Engineer: The site mixes exposed hydrocarbon with acidic and basic side chains, so a binder has to cover greasy surface without stranding charges. The target is a YhbY family RNA-binding protein from Thermosphaera aggregans, and the binder is a nanobody, numbered sequentially along its chain.

Target sequence: MDEEVRGEDFRERLKERRRGKVDIRIGKKGVTESLLEEVRRRLEKQGVVKVKVLKSARAEPGFNREEFAEEVARAVGGVLREVKGYTFIIVKKDR

Starting nanobody: QVQLQESGGGLVQAGGSLRLSCAASGNTALILKTGWYRQAPGKERELVAGIYADGDTDYADSVKGRFTISRDNAKNTVYLQMNSLKPEDTAVYYCAVKLLRPGGSTRGFDYWGQGTQVTVSS

A model of the two together, with the target as the first chain:
């Protein structure tokens, strides 16, 4: 896919995620190296990734969805775009 | 689990420099933040400097402009360059890491080194 049309493709891919499309689910295994690599690959390829934290991953006391979302975004080198419920959207850094 | 090995402490005259090292081993791919803390006798442990996995850094006001935190990813080692040292910098310095995980992100740091003594003589 040619990245030269990234602006329009990016806006459409972002709309899909805002409408409900989820790319990656974090379940009972929690965060693993392979999960972070998958987030990175999707972020590089699509410019946007939506992550959902399943109940099995967030049953621990003290879970903070906004802090966790920011931490994942930092870990993968992306920018946190929004947090909604137990989902969040990360976008690729422009520069 | 992560193991941390600090080195580089010692005795130095005021105005001098030291470089502390924190070598990490084990499950290092999930490290979100590495921090240097210090504790002087009779005082609580305080953050000196931190570096996130994305390279973002923070510093205590008392050390800004004098201390620099950096990371060598190939060696899994975080450094604290301490310049223009003052007697009030005398403390045990600890390296700590925070791992990325859903429940652990609000509990502070997960693993700590044993500490290295820094003594700055006047």
């Amino acid at each position: 896919m040619d990245e030269e049309v990234r602006g329009e493709d990016f806006r459409e891919r972002l709309k899909e995620r805002r409408r409900g499309k989820v790319d990656i689910r974090i379940g009972k295994k929690g965060v693993t190296e392979s999960l972070l690599e998958e987030v990175r690959r999707r972020l590089e390829k699509q410019g946007v990734v939506k992550v959902k934290v399943l109940k099995s991953a967030r049953a621990e006391p003290g879970f903070n969805r906004e802090e966790f979302a920011e931490e994942v975004a930092r870990a993968v080198g992306g920018v946190l775009r929004e947090v909604k419920g137990y989902t969040f959207i990360i976008v690729k850094k422009d520069r | 689990q992560v193991q941390l090995q600090e080195s580089g402490g010692g005795l130095v005259q005021a105005g001098g420099s030291l470089r502390l090292s924190c070598a990490a081993s084990g499950n290092t791919a999930l490290i979100l933040k590495t921090g240097w803390y210090r504790q002087a006798p009779g005082k609580e442990r305080e953050l000196v400097a931190g570096i996130y996995a994305d390279g973002d850094t923070d510093y205590a006001d008392s050390v800004k402009g004098r201390f620099t935190i950096s990371r060598d990813n190939a060696k899994n080692t975080v450094y604290l360059q301490m310049n223009s040292l003052k007697p009030e910098d005398t403390a045990v310095y600890y390296c700590a890491v925070k791992l990325l995980r859903p429940g652990g992100s609000t509990r502070g740091f997960d693993y700590w080194g044993q500490g290295t003594q820094v003594t700055v003589s006047s």

How do they meet?

Analyst: Every structure and change in binding here is a computed prediction, unconfirmed by measurement. The binder's CDR3 sets Leu100 against target Val31, Leu36, Phe68, Glu71 and Val72, while its Lys98 pairs with target Glu67 and Glu71. CDR2 gathers around target Arg74, and CDR1 meets target Val31 to Glu33 and Glu71.

Engineer: How would the replacements L32H and G104Y change engagement with the target?

Analyst: They weaken predicted engagement. Binder Leu32 in CDR1 rests against target Glu71, and Gly104 in CDR3 grazes target Glu60. With both replaced by rings, the binder has no reliable placement, and either could be responsible.

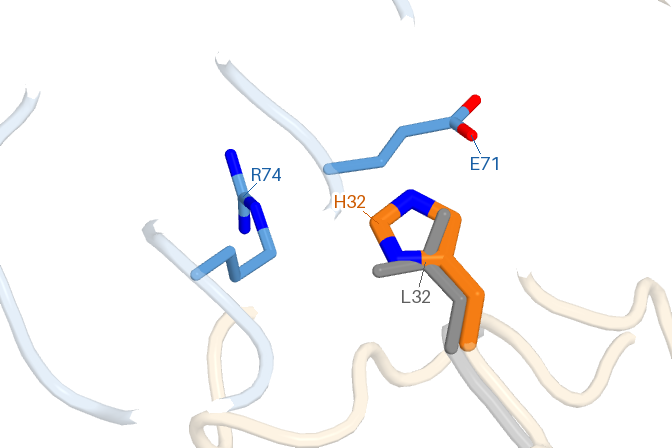
L32H near target Glu71 and Arg74, with the old side chain gray, the new one orange and target residues blue. Here and below, any dashes link polar atoms that lie close in one sampled model; the text counts only contacts that most of the models share.

Engineer: Evaluate the effect of G103L on affinity.

Analyst: Predicted affinity decreases. Binder Gly103 in CDR3 only brushes target Glu60, and the leucine variant's position is uncertain. The loop, as it sits in this design, may not accommodate a side chain there.

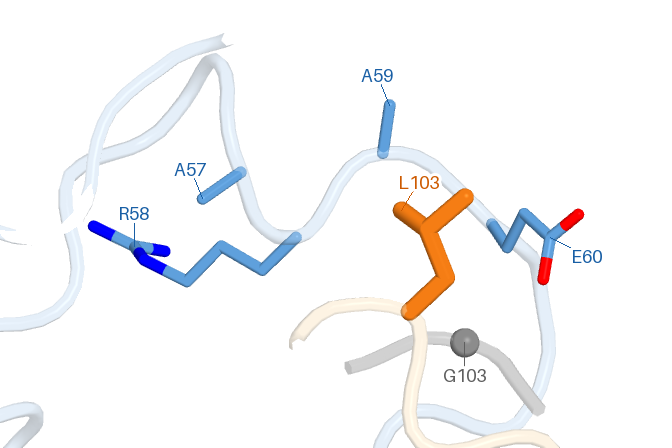
G103L beside target Ala57, Arg58, Ala59 and Glu60.

Engineer: Rank Y52E with L100F against the working design.

Analyst: The working design is predicted to bind more strongly. Binder Tyr52 in CDR2 lies against target Arg74, and Leu100 occupies the hydrophobic patch. The variant finds no dependable fit. Losing the tyrosine ring or crowding the patch could each explain that.

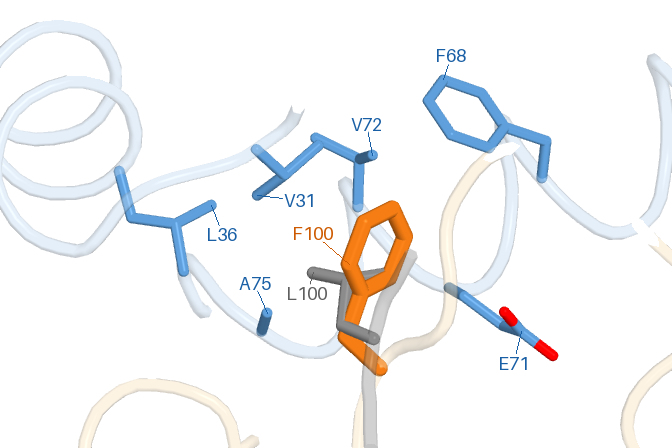
L100F among target Val31, Leu36, Phe68, Glu71, Val72 and Ala75.

Engineer: How is binding affected by R107F?

Analyst: Negatively, in the prediction. Binder Arg107 in CDR3 has no lasting target contact, yet with phenylalanine the complex becomes uncertain. The contacts don't explain this.

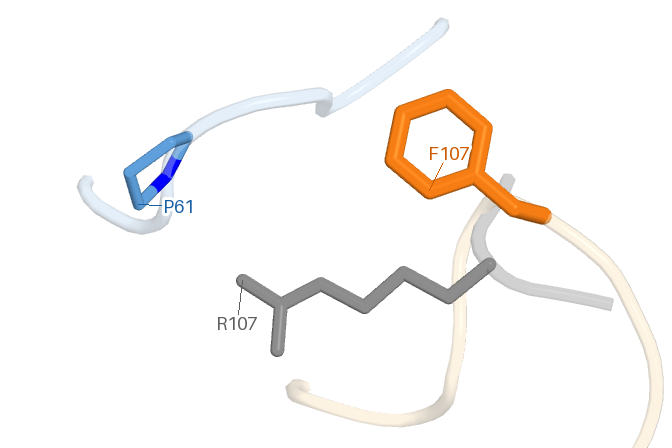
R107F near target Pro61, with the variant laid onto the earlier pose.

Engineer: What's the verdict on S105A?

Analyst: Neutral, with predicted binding about the same. Binder Ser105 in CDR3 skims target Glu67, and alanine skims Gly62, Asn64, Glu67 and Glu71. The hydroxyl seems to contribute little. The working design keeps serine.

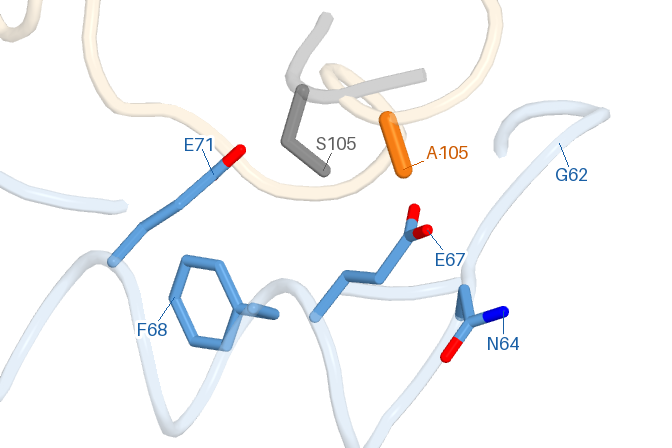
S105A near target Gly62, Asn64, Glu67, Phe68 and Glu71.

Engineer: How would L100V change engagement?

Analyst: It strengthens predicted engagement. Binder Val100 keeps target Val31, Glu71 and Val72 but gives up leucine's reach to Leu36 and Phe68. A shorter, beta-branched side chain may seat the loop more comfortably while staying hydrophobic. L100V enters the working design.

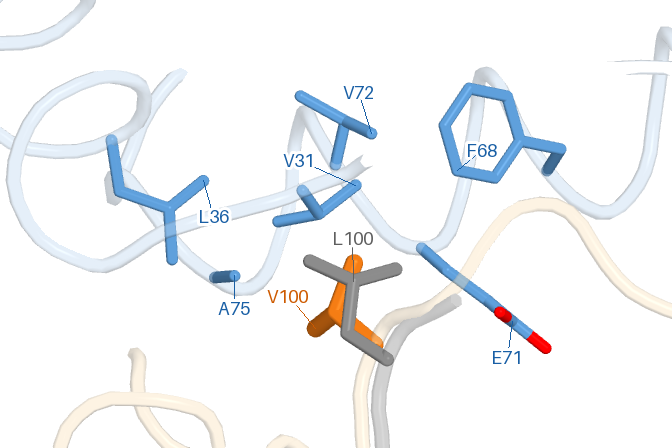
L100V among target Val31, Leu36, Phe68, Glu71, Val72 and Ala75.

Engineer: Evaluate A53P together with G103L.

Analyst: Predicted affinity falls sharply. Binder Ala53 in CDR2 sits against target Ala75, while Gly103 now brushes target Glu60, Gly62 and Phe63. The variant has no trustworthy placement. Both replacements restrict the backbone, and this round cannot separate them.

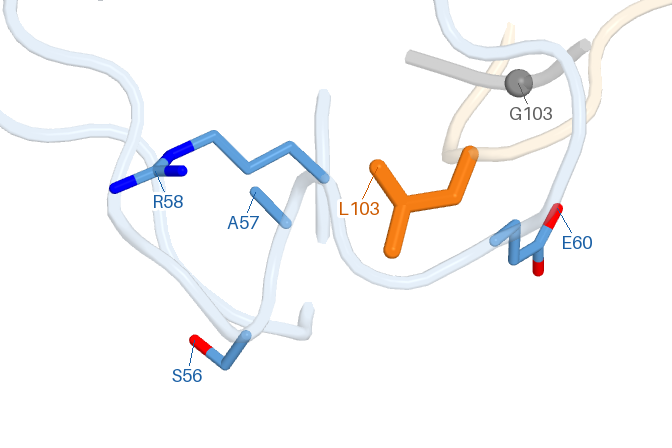
G103L beside target Ser56, Ala57, Arg58 and Glu60.

Engineer: Rank S105R against the working design.

Analyst: The working design is predicted to be stronger. Binder Ser105 lightly touches target Glu67, but arginine holds no steady contact at all. A nearby acid evidently doesn't guarantee a salt bridge.

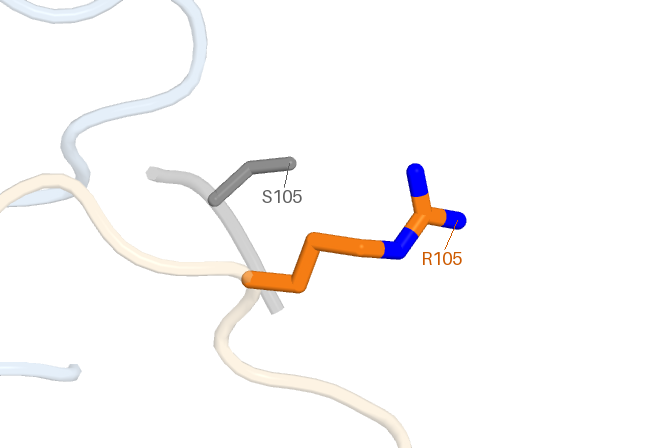
S105R, with the old binder laid onto the new pose and no target residue close enough to draw.

Engineer: How is binding affected by A53P alone?

Analyst: It is predicted to suffer. Alanine's close fit to target Ala75 becomes a glancing touch on Arg74 and Ala75. Binder Asp54 also loses target Arg74, Pro102 loses target Val31, and Thr106 loses target Glu67. Proline may distort CDR2 enough to unsettle CDR3 too.

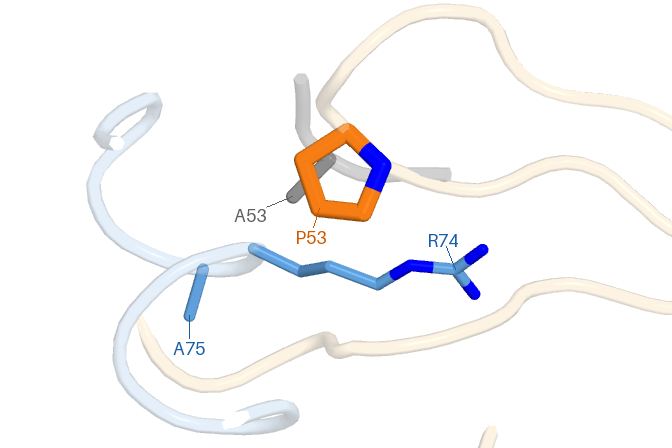
A53P beside target Arg74 and Ala75.

Engineer: What's the verdict on R101M with G103Y?

Analyst: Strongly unfavourable for predicted binding. Binder Arg101 in CDR3 makes light contact with target Val31, Phe68 and Glu71, and Gly103 skirts the target loop around Gly62. The variant's placement is unresolved. Removing a positive charge near an acid may hurt, as may the added ring.

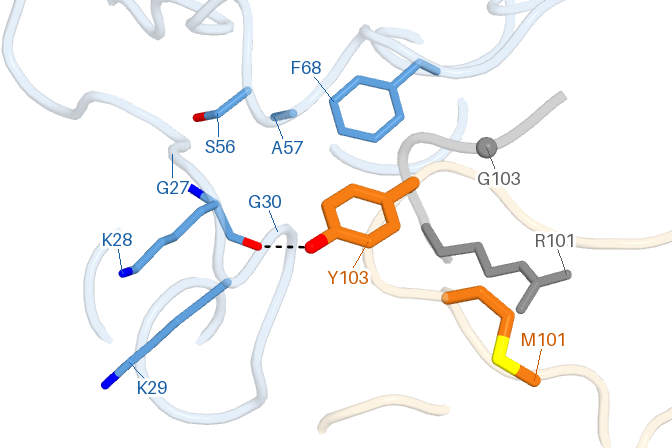
G103Y and R101M near target Gly27, Lys28, Lys29, Gly30, Ser56, Ala57 and Phe68.

Engineer: How would Y52D change engagement?

Analyst: It greatly weakens predicted engagement. Binder Tyr52 lies against target Arg74, and with aspartate no convincing complex emerges. The charge looks complementary, but arginine's flat guanidinium also favours aromatic faces, which a short carboxylate cannot supply. That may be what is missing.

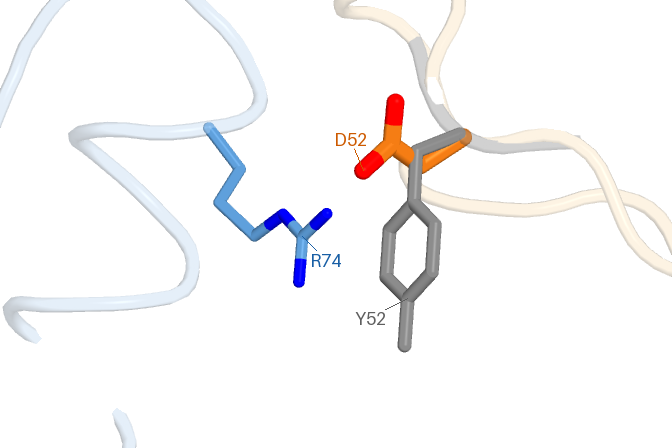
Y52D beside target Arg74, with the variant laid onto the earlier pose.

Engineer: Evaluate V100I with G104L.

Analyst: Predicted affinity decreases. Binder Ile100 keeps target Val31 and reaches Ala75, but loses valine's contacts with Glu71 and Val72. Binder Leu104 holds nothing steadily, whereas glycine brushed target Glu60 and Gly62. Added bulk may displace the loop, though neither replacement is isolated.

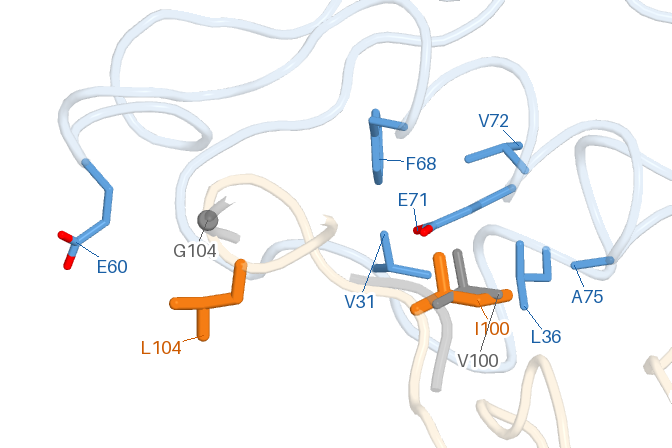
V100I and G104L with target Val31, Leu36, Glu60, Phe68, Glu71, Val72 and Ala75.

Engineer: Rank Y52R with D56G against the working design.

Analyst: The working design is far stronger in the prediction. Target Arg74 has binder Tyr52 against it and a salt bridge to binder Asp56, also in CDR2. The variant removes both partners, brings in a like charge that plausibly repels, and cannot be placed reliably.

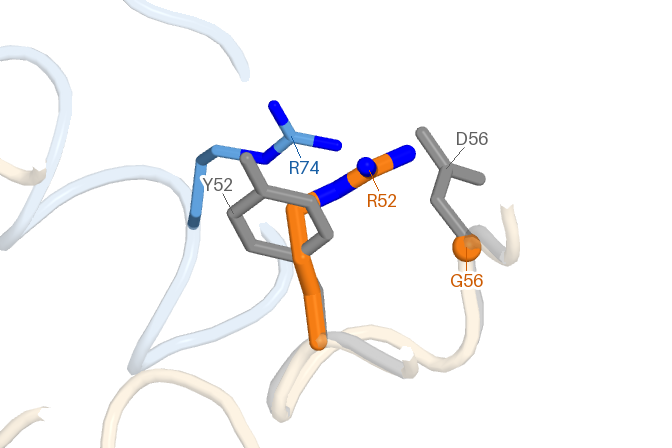
Y52R and D56G beside target Arg74, with the variant laid onto the earlier pose.

Engineer: How is binding affected by L32Y with G103L?

Analyst: Positively, according to the prediction, and the binder shifts on the target. Binder Tyr32 keeps leucine's contacts with target Glu71 and Arg74 and adds Ala75. Binder Leu103 leaves glycine's light contacts to nestle among target Ile26, Gly30, Val53, Phe63 and Phe68, a largely hydrophobic surface that reaches the strands.

Elsewhere, binder Asp54 trades target Arg74 for Gly77, Asp56 gains a salt bridge to target Lys93, and Val100 gains target Phe68. Binder Leu30 loses target Thr32, and Pro102 loses target Val31. Since G103L fared worse in earlier rounds, leucine may fit only in this shifted arrangement, but neither replacement can take sole credit. Both join the working design.

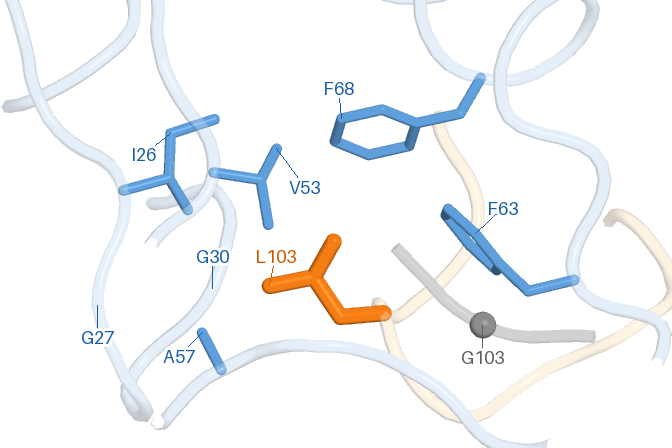
G103L among target Ile26, Gly27, Gly30, Val53, Ala57, Phe63 and Phe68.

Engineer: What's the verdict on I31V?

Analyst: Favourable, with improved predicted binding. Binder Ile31 in CDR1 grazes target Ala75, while valine has no steady contact. Binder Leu30 regains target Thr32, and Asp54 loses a backbone hydrogen bond to target Lys93. The benefit looks indirect, perhaps from CDR1 settling differently. I31V is carried forward.

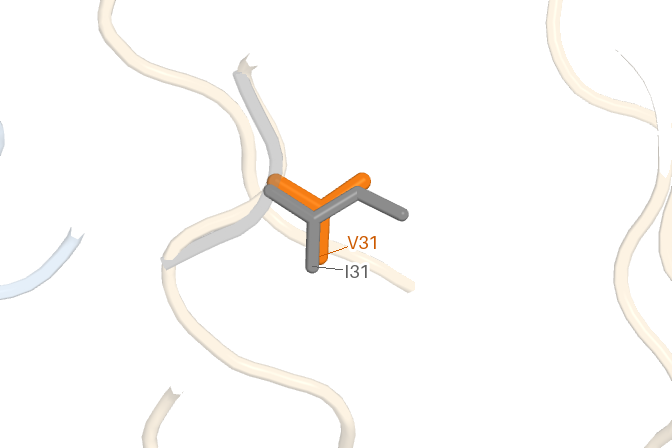
I31V, with no target residue close enough to draw.

Engineer: How would V100P change engagement?

Analyst: It severely weakens predicted engagement. Binder Val100 fits against target Val31, Phe68, Glu71 and Val72, and proline leaves the complex undefined. Though similar in size, proline lacks the backbone NH and may bend the loop away.

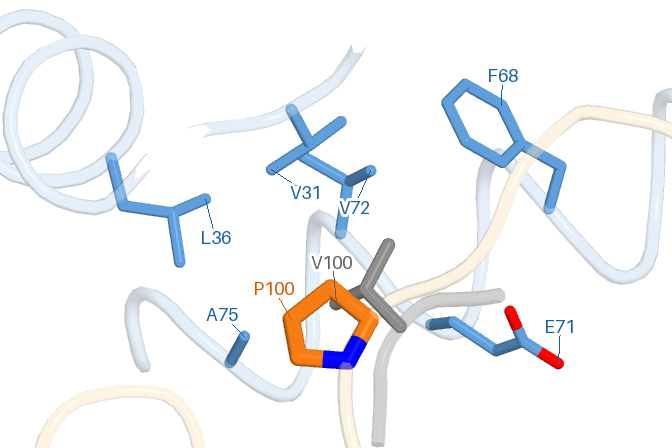
V100P, laid onto the earlier pose, among target Val31, Leu36, Phe68, Glu71, Val72 and Ala75.

Engineer: Evaluate V100Q.

Analyst: Predicted affinity drops steeply, and no dependable arrangement replaces valine's fit. Glutamine is longer and polar, and burying its amide against target Val31, Phe68 and Val72 would probably cost hydrogen bonds to water.

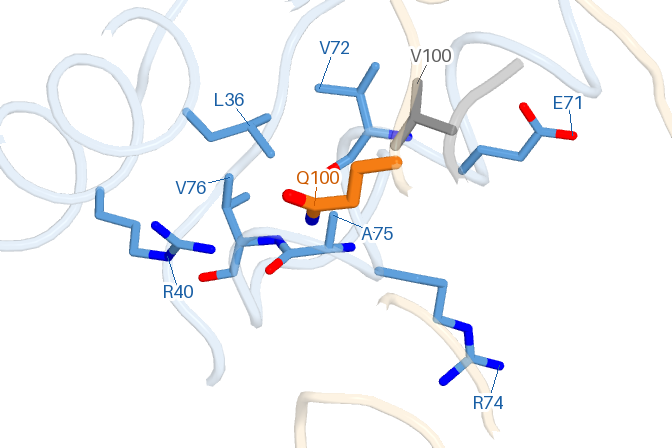
V100Q, laid onto the earlier pose, near target Leu36, Arg40, Glu71, Val72, Arg74, Ala75 and Val76.

Engineer: Rank P102V against the working design.

Analyst: The working design is predicted to bind much more strongly. Binder Pro102 in CDR3 only grazes target Phe63, whereas valine presses against Gly30 and Phe68. But binder Leu103 loses target Gly30 and Val53, and Asp54 loses target Gly77. Proline probably shapes the turn that positions its neighbour.

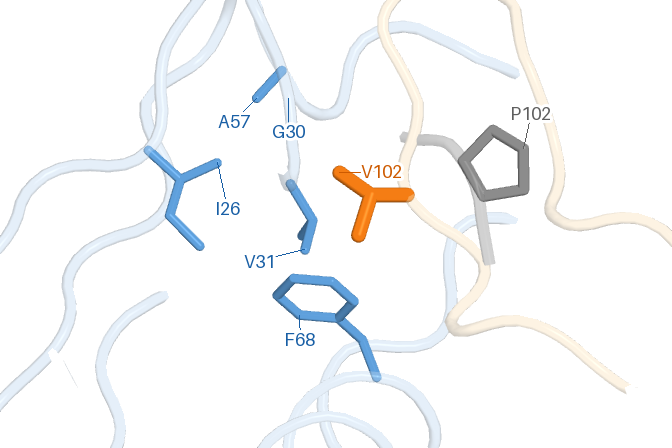
P102V near target Ile26, Gly30, Val31, Ala57 and Phe68.

Engineer: How is binding affected by D56S with R101W?

Analyst: Very negatively, in the prediction. Binder Asp56 forms salt bridges with target Arg74 and Lys93. Binder Arg101 now lies along target Phe63 and Phe68, pairs with Glu67 and Glu71, and makes a backbone hydrogen bond to Glu71. The variant removes both charges and has no credible placement. Either loss could be enough.

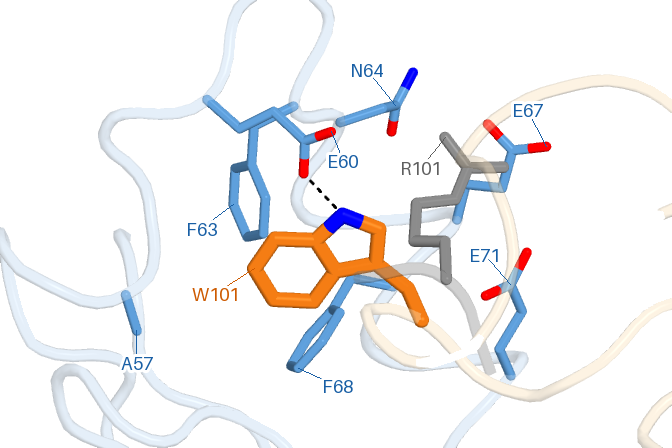
R101W near target Ala57, Glu60, Phe63, Asn64, Glu67, Phe68 and Glu71.

Engineer: Which design comes out best overall?

Analyst: The one carrying I31V, L32Y, L100V and G103L. Its predicted binding is far better than the start's, and its interface is modelled with confidence.

Final nanobody: QVQLQESGGGLVQAGGSLRLSCAASGNTALVYKTGWYRQAPGKERELVAGIYADGDTDYADSVKGRFTISRDNAKNTVYLQMNSLKPEDTAVYYCAVKLVRPLGSTRGFDYWGQGTQVTVSS

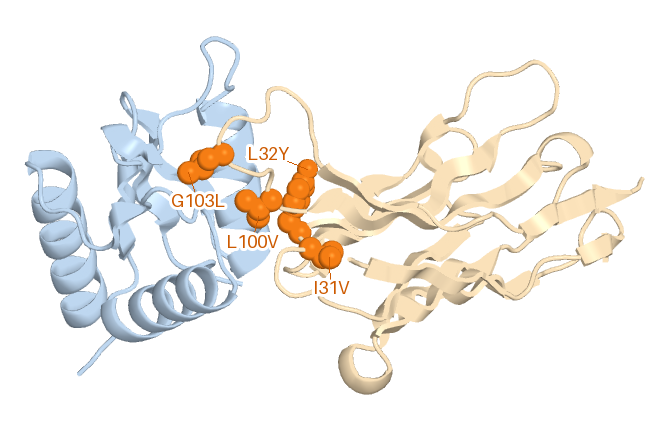
The final complex, with the target pale blue, the binder pale orange and side chains that differ from the start as orange spheres.

Engineer: So what does this target want from a binder?

Analyst: The predictions favour a hydrophobic centre flanked by matched charges. Binder position 100 suits a compact valine against target Val31, Phe68, Glu71 and Val72. Leu103 reaches target Val53, Ala57 and Phe68, apparently positioned by Pro102, but is favoured only in designs that also have Tyr32 and Val100. In CDR1, Tyr32 covers the target helix from Glu71 to Ala75, Leu30 meets target Val31, Thr32 and Leu36, and position 31 prefers valine to isoleucine.

For the charges, binder Arg101 answers target Glu67 and Glu71, while Asp54 and Asp56 answer target Arg74 and Lys93, although none of these is tested alone. Target Arg74 also appears to want the ring of binder Tyr52, and target Ala75 the small binder Ala53.

The predictions argue against a charge at binder position 52, proline at 53 or 100, glutamine at 100, valine at 102, arginine at 105 and phenylalanine at 107. Bulk at 104 is also suspect, though it appears only alongside other replacements.